Target, the DUF1326 domain-containing protein from Mesorhizobium: MVSAIALAAFLSAPAAAHQAPKGWQYDSSCCSGMDCYQAPTTDVKETKYGYQLSTGELIPYSDSRIKRSGDEFFHECKPGGDANSQHSFCLYVPDHDM

Starting antibody Fv, numbered sequentially along its heavy (H:) and light (L:) chains: VH: EVQLQQSGAELVRPGASVKLSCTASGFTIIIYEMHWVKQRPEQGLEWIGRIYALSGNIRYAPKFQDKATITADTSSNTAYLQLSSLTSEDTAVYYCTRYDYSNFRLEDYWGQGTTLTVSS VL: DIQMTQTTSSLSASLGDRVTISCRASQDIYKTLNWYQQKPDGTVKLLIYYASKLQSGVPSRFSGSGSGTDYSLTISNLEQEDIATYFCQQDYILPFTFGGGTKVEIK

This is the structural model for those sequences.
Amino acid sequence: MVSAIALAAFLSAPAAAHQAPKGWQYDSSCCSGMDCYQAPTTDVKETKYGYQLSTGELIPYSDSRIKRSGDEFFHECKPGGDANSQHSFCLYVPDHDM
Amino acid sequence: EVQLQQSGAELVRPGASVKLSCTASGFTIIIYEMHWVKQRPEQGLEWIGRIYALSGNIRYAPKFQDKATITADTSSNTAYLQLSSLTSEDTAVYYCTRYDYSNFRLEDYWGQGTTLTVSS
Amino acid sequence: DIQMTQTTSSLSASLGDRVTISCRASQDIYKTLNWYQQKPDGTVKLLIYYASKLQSGVPSRFSGSGSGTDYSLTISNLEQEDIATYFCQQDYILPFTFGGGTKVEIK
């Protein structure tokens, strides 16, 4: 009974909401619905002052919205989960880009 | 102290061009969005466009794409709005703003406005 | 473009009244809505951002609420200095758009 529950928890991932494609969970402060998604590598540019998103938004390197990515990809969390949204809740950055 | 000081009132003839300025103090414009807004008494507030000076990325509202040119000079810490082929419809107050959504907090500052009058 | 509608263009209220100003978006804007105050001298200040977050230095008698397409600004205890025109504005997608404004006067 306890072993079966433990195996089920190991094998069963939550529904897609709040979960990255690679299986780790987005922080609840960043995602209140379908706000977060894996960004194409070309959508985030490192500049002298911060990460610049495809909308032009600049997120300074010291910004508290920057989080460690659980995988090798950038993830964006935006209102409506729409890449065209003009401001961000969070930006998840891979370790090698931090 | 963050401040946006706009250039003085302008009286111009139809068909001319004008260049309005917005000089920032208390911050450098290079890493901030600088926006322009038009206000007419009966037409309300209209967003014209914005510039990120660092990248040179500029966006205009479709209505203003052929009317407005937004530029920035980081050495003088000044944003500019140029309006071309002026008509009476361009008579308005023009505001510059700094739009900054860092740390999930909006820090928004408005200049005092510049009155443009287009008169024959 | 996202249309922002403030159906009440002006209202009169007494000092101390609770005043509520409404704003409707033509589509879901996911709470990306700001409230601005414009004083009679033309001075513009941000009051509320992200539908309900109070800007630093703004009196606590101001509050915002709403989600989806329907939003409101409330002044819980109207003061003389609150005589102004109030605009909603969406910052979800470009172009940013404003409501037509609601002028608040003391009767």
């Amino acid at each position: 009974m306890v072993s079966a529950i433990a195996l089920a928890a190991f094998l069963s991932a939550p529904a897609a909401a709040h979960q990255a494609p690679k299986g780790w969970q987005y922080d609840s402060s960043c995602c209140s619905g379908m706000d977060c998604y894996q960004a194409p590598t070309t959508d985030v540019k490192e500049t002298k002052y911060g990460y610049q998103l495809s909308t032009g938004e600049l997120i300074p390197y010291s910004d508290s919205r920057i989080k460690r990515s659980g995988d090798e990809f950038f993830h964006e969390c935006k209102p409506g989960g729409d890449a065209n949204s003009q401001h961000s809740f969070c930006l998840y950055v891979p370790d090698h880009d931090m | 102290e963050v401040q946006l000081q706009q250039s003085g009132a302008e009286l111009v003839r139809p068909g001319a061009s004008v260049k309005l300025s917005c000089t920032a103090s208390g911050f450098t414009i290079i890493i901030y969005e600088m926006h322009w807004v038009k206000q007419r008494p009966e037409q309300g507030l209209e967003w014209i466009g914005r510039i990120y000076a660092l990248s040179g990325n500029i966006r205009y509202a479709p209505k203003f794409q052929d009317k407005a040119t937004i530029t920035a000079d980081t050495s003088s810490n000044t944003a500019y709005l140029q309006l071309s082929s002026l008509t009476s419809e361009d008579t308005a107050v023009y505001y510059c703003t700094r739009y900054d959504y860092s740390n999930f907090r909006l820090e928004d500052y408005w200049g005092q406005g510049t009155t443009l009058t287009v008169s024959s | 473009d996202i249309q922002m509608t403030q159906t009440t263009s002006s209202l009169s209220a007494s000092l101390g009244d609770r005043v509520t100003i409404s704003c409707r978006a033509s589509q879901d804007i996911y709470k990306t809505l700001n409230w601005y105050q414009q004083k009679p001298d033309g001075t513009v200040k941000l009051l509320i951002y992200y539908a309900s977050k109070l800007q630093s230095g703004v009196p606590s008698r101001f509050s915002g609420s709403g989600s989806g397409t329907d939003y409101s600004l409330t002044i819980s205890n109207l003061e003389q200095e609150d005589i102004a025109t109030y605009f909603c504005q969406q910052d979800y997608i470009l172009p940013f758009t404003f409501g037509g404004g609601t002028k608040v006067e003391i009767k």

All structures and binding effects here are computed estimates, and none has been tested experimentally.

## Design 1: H:E33Q, H:F104N

H:E33Q with H:F104N gives a better predicted binder than the starting antibody and becomes the incumbent. In CDR-H3, H:Asn104 keeps the phenylalanine's contacts with target Arg65 and Phe89, and its amide adds a hydrogen bond to the Phe89 backbone. Neither residue at H:33 steadily contacts the target, so H:104 is the likelier source of the gain, though it is not isolated.

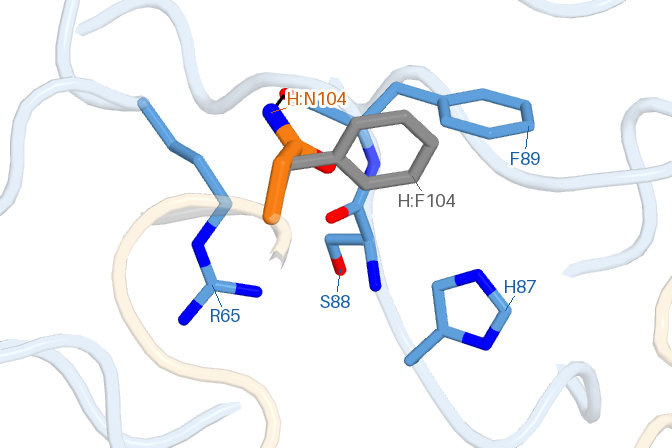
H:F104N beside target Arg65 and Phe89, with the old side chain gray, the new one orange and target residues blue. In every panel, a dashed line is a polar contact in that particular model; the discussion ignores those that don't recur across predictions.

## Design 2: H:N104F, L:I93S

Predicted affinity is lower with H:N104F and L:I93S, and the incumbent stays. The restored ring lies against target Ser64, Arg65 and Cys90 but cannot supply the hydrogen bond to Phe89. L:Ser93 gives up the isoleucine's contact with target Asn84 and only grazes Gln86. The result fits a preference for H:Asn104, although either loss could contribute.

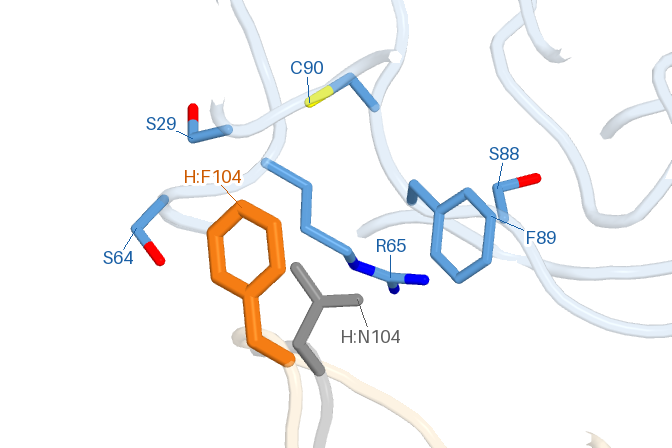
H:N104F among target Ser64, Arg65, Phe89 and Cys90.

## Design 3: L:T32W, L:Y92P

L:T32W and L:Y92P make a much poorer predicted binder and are dropped. L:Pro92 retains the backbone hydrogen bond with target Gln86 but loses the tyrosine's contacts with Pro79, Asp82 and Ser85. L:Trp32 newly reaches target Phe89, while L:Tyr50 loses contact with that residue and H:Asn104 loses its hydrogen bond there. The bulky indole may be displacing its neighbors.

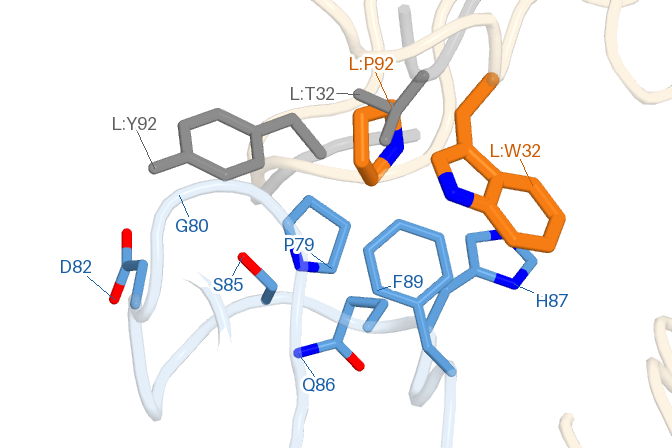
L:Y92P and L:T32W near target Pro79, Asp82, Gln86 and Phe89.

## Design 4: H:Y101R, H:S102R, L:Y50L

The combination of H:Y101R, H:S102R and L:Y50L is predicted to be very harmful and is discarded. H:Arg101 gains a hydrogen bond to target His87 but loses its backbone bond to Arg65. H:Arg102 settles against target Pro60, and L:Leu50 only brushes Phe89, where the tyrosine rested. Added positive charge near target Arg65 may also be unfavorable.

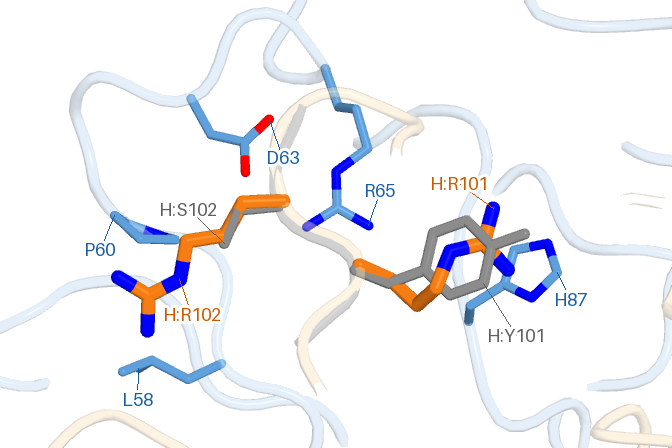
H:Y101R and H:S102R with target Pro60, Arg65 and His87.

## Design 5: L:Y30L, L:L94F

With L:Y30L and L:L94F, predicted affinity is lower, so neither is kept. L:Tyr30 covers target Pro79 and Gly80, whereas leucine reaches only Pro79. A flat ring plausibly suits this stretch of loop better. L:94 contacts target Gln86 either way, but CDR-H2 contacts also shift, leaving the cause uncertain.

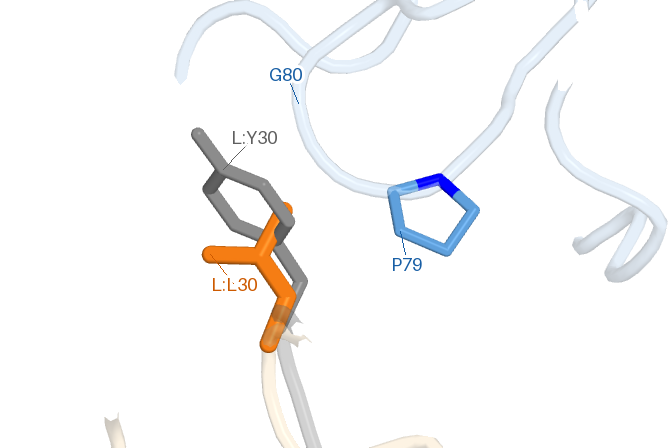
L:Y30L next to target Pro79 and Gly80.

## Design 6: H:I30D, H:S55G

H:I30D plus H:S55G is predicted to be harmless, but does not displace the incumbent. The hydrophobic contact between H:Ile30 and target Tyr49 disappears, as does the glancing contact of H:Ser55 with target Gln52. Both appear dispensable in this setting.

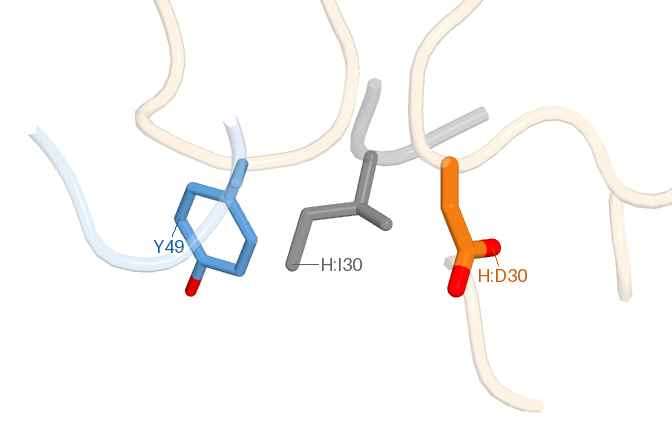
H:I30D beside target Tyr49.

## Design 7: H:N103Q, L:Y50G

The design carrying H:N103Q and L:Y50G is a poorer predicted binder and is set aside. The longer H:Gln103 keeps the hydrogen bonds to target Ser64 but loses its backbone bond to Asp63. Glycine at L:50 removes the ring that meets target Phe89, and the H:Asn104 bond to that residue also goes. Either edit could explain the decline.

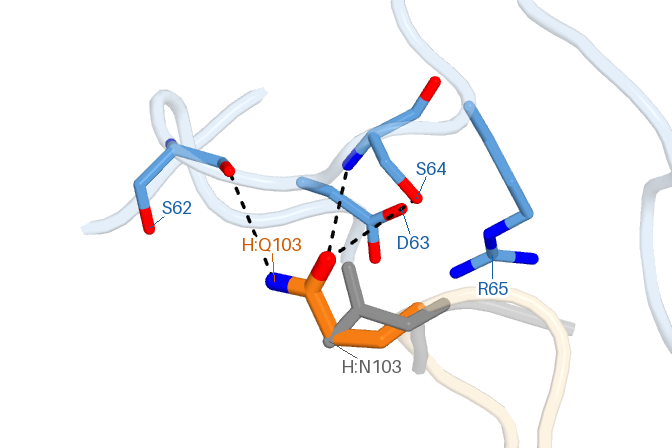
H:N103Q along target Asp63, Ser64 and Arg65.

## Design 8: H:L54V, L:Y92Q, L:L94T

Predicted affinity is essentially unchanged by H:L54V, L:Y92Q and L:L94T, and the incumbent remains. H:Val54 keeps target Tyr49 but no longer reaches Leu58. L:Gln92 trades the tyrosine's hydrogen bond to target Asp82 for bonds to Ser85 and the Pro79 backbone, which may compensate. L:Thr94 meets target Gln86 as leucine does.

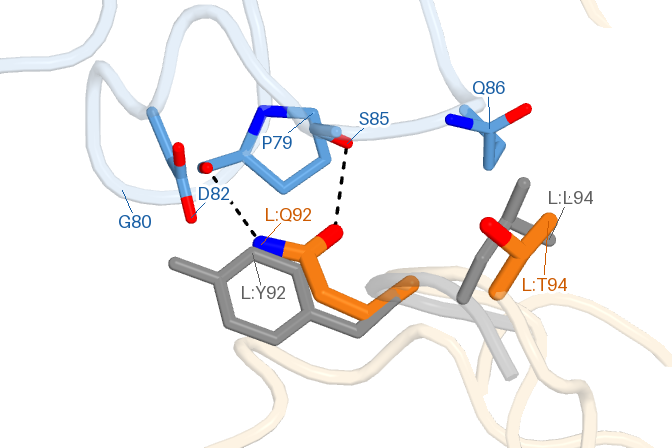
L:Y92Q and L:L94T with target Pro79, Asp82, Ser85 and Gln86.

## Design 9: H:I31V, H:Y101K, H:N104L

H:I31V, H:Y101K and H:N104L lower predicted affinity sharply and are not retained. H:Val31 preserves the contacts with target Tyr49 and Leu58, and H:Lys101 keeps the tyrosine's contacts while adding a hydrogen bond to target His87. H:Leu104 still touches target Arg65 and Phe89 but has no amide for the Phe89 backbone. That missing bond and the new positive charge near Arg65 are both plausible causes.

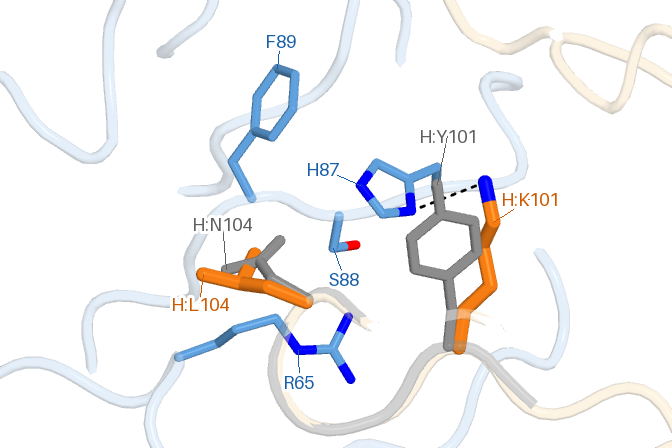
H:N104L and H:Y101K near target Arg65, His87 and Phe89.

## Design 10: H:S55T, L:T32V

H:S55T and L:T32V yield a comparable predicted binder, leaving the incumbent in place. H:Thr55 turns a marginal contact with target Gln52 into close packing and a hydrogen bond, with no evident net benefit. L:Val32, similar in shape to threonine, preserves the contacts with target Pro79 and His87, suggesting that the hydroxyl is unnecessary.

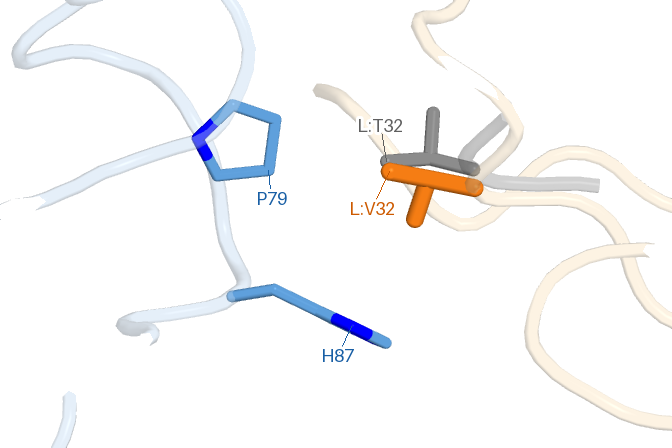
L:T32V with target Pro79 and His87.

## Design 11: H:L54P, L:Y50R

Together, H:L54P and L:Y50R are predicted to be harmful and are dropped. H:Pro54 keeps target Tyr49 and loses Leu58, but valine does the same in design 8 without an overall cost. L:Arg50 still lies against target Phe89. The contacts therefore explain little, though proline's backbone constraint or the exchange of a ring for a charge may matter.

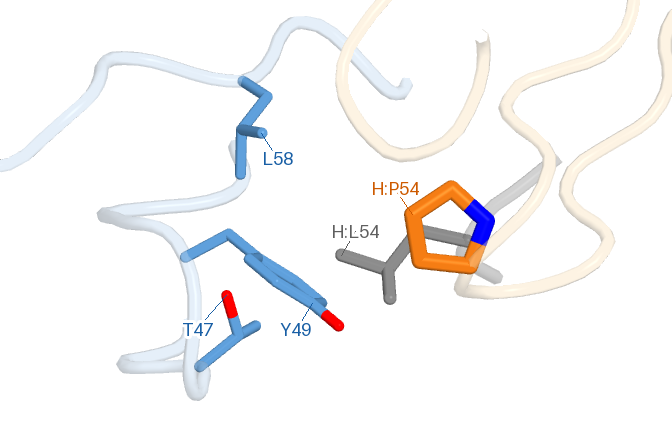
H:L54P near target Thr47, Tyr49 and Leu58.

## Design 12: H:S55Y, H:N57L

H:S55Y with H:N57L is a poorer predicted binder than the incumbent, which stands. H:Tyr55 gains packing against target Thr47 and Gln52, while H:57 remains marginal. Elsewhere, H:Ile30 loses target Tyr49 and H:Tyr52 loses its bond to the target Glu57 backbone. Design 6 tolerates both losses, so the contacts leave this decline unexplained.

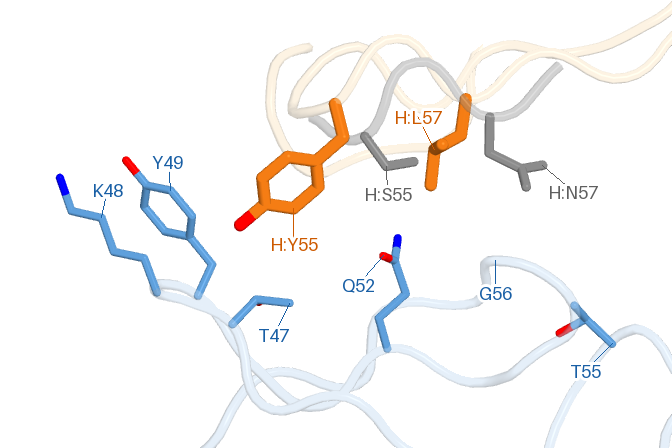
H:S55Y and H:N57L beside target Thr47, Gln52 and Gly56.

## Design 13: H:S55N, L:Y92G, L:L94Y

H:S55N, L:Y92G and L:L94Y leave predicted affinity about level and are not carried forward. L:Gly92 replaces the tyrosine's network with a backbone hydrogen bond to target Ser85, and H:Tyr101 loses its bond to target Arg65. L:Tyr94 stays against target Gln86. New contacts may offset the losses: H:Asn55 bonds to target Gln52, H:Arg59 bonds to the target Asn84 backbone, and H:Trp47 reaches target Gln86.

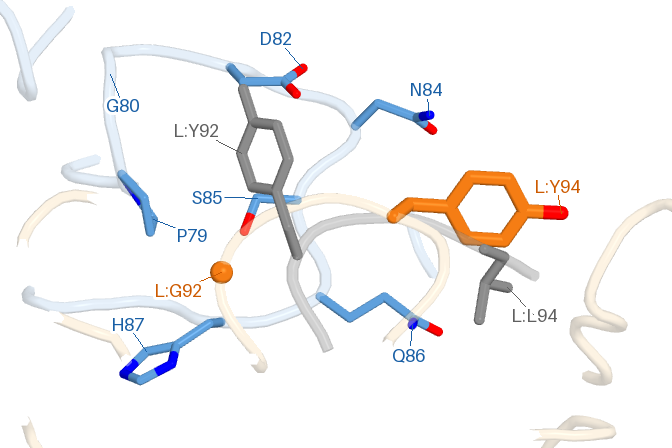
L:Y92G and L:L94Y with target Asp82, Ser85 and Gln86.

## Design 14: H:R50Y, H:L54T, H:N104W

Predicted affinity is far lower with H:R50Y, H:L54T and H:N104W, and all are discarded. H:Tyr50 preserves the hydrogen bond to the target Thr55 backbone, and H:Thr54 loses target Leu58. H:Trp104 spreads onto target Ser29 and Cys90 and bonds to Ser64 instead of the Phe89 backbone. The indole may suit this site poorly despite its wider reach, though the other edits could share responsibility.

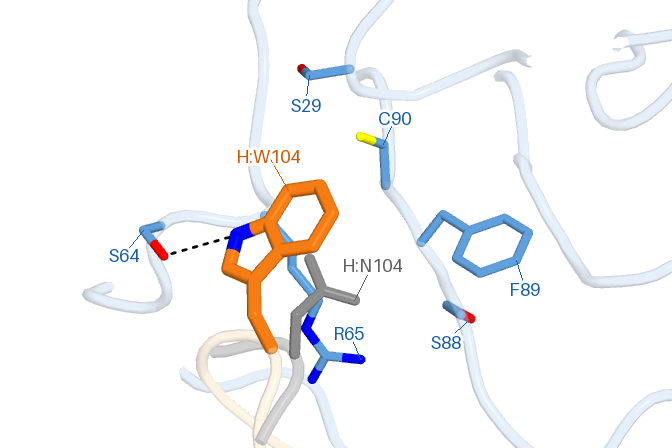
H:N104W among target Ser29, Ser64, Arg65, Phe89 and Cys90.

## Design 15: H:I31L, H:Y52V, H:S102I

Predicted affinity is higher with H:I31L, H:Y52V and H:S102I, and this design becomes the incumbent. H:Leu31 keeps target Tyr49 but loses Leu58, H:Val52 keeps target Gly56 but loses Glu57, and H:Ile102, like the serine, only skims the target. These reduced contacts do not explain the gain. H:Asn104 acquires a hydrogen bond to target His87, so the benefit may be indirect, and no single edit can be credited.

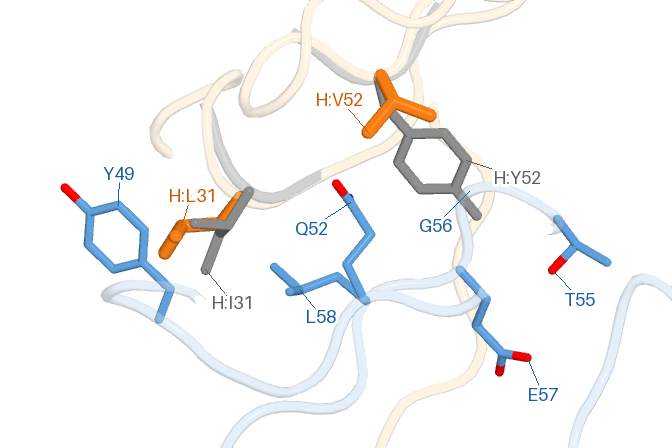
H:Y52V and H:I31L near target Tyr49, Gly56, Glu57 and Leu58.

## The resulting antibody

Design 15 is the best overall and a far better predicted binder than the start. It carries H:I31L, H:E33Q, H:Y52V, H:S102I and H:F104N with an unchanged light chain, and its interface is modeled with confidence.

Final sequence: VH: EVQLQQSGAELVRPGASVKLSCTASGFTIILYQMHWVKQRPEQGLEWIGRIVALSGNIRYAPKFQDKATITADTSSNTAYLQLSSLTSEDTAVYYCTRYDYINNRLEDYWGQGTTLTVSS VL: DIQMTQTTSSLSASLGDRVTISCRASQDIYKTLNWYQQKPDGTVKLLIYYASKLQSGVPSRFSGSGSGTDYSLTISNLEQEDIATYFCQQDYILPFTFGGGTKVEIK

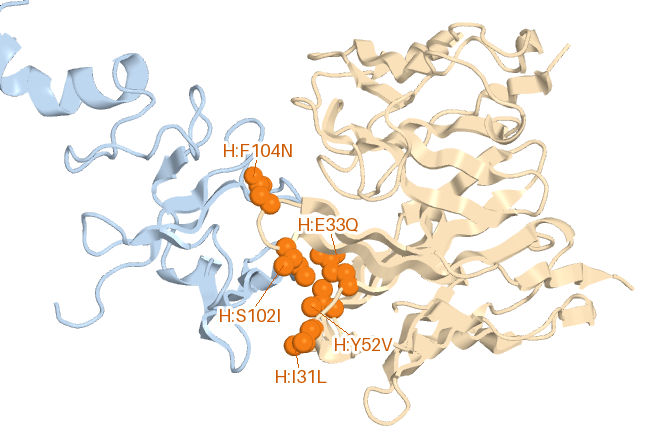
The final complex, with the target pale blue, the binder pale orange and side chains that differ from the start as orange spheres.

## What the target wants

The predictions favor a CDR-H3 that engages target Asp63 to Arg65 and His87 through H:Tyr101, H:Asn103 and H:Asn104. The most consistent preference is for a compact amide at H:104, since designs replacing it with phenylalanine, leucine or tryptophan all fare worse, always alongside other edits.

On the light chain, they favor tyrosine at L:30 against target Pro79 and Gly80, tyrosine at L:50 against target Phe89, and a small branched residue at L:32. Aliphatic residues at H:31, H:52 and H:54 suit the patch around target Tyr49, Gly56 and Leu58. L:92 and L:94 accept varied side chains in combination, and H:55 accepts small ones.

The predictions disfavor designs with positive charge at H:101, proline at H:54 or L:92, or a large ring at L:32 or H:55. Each warning comes from combined edits, so the individual effects remain inferences.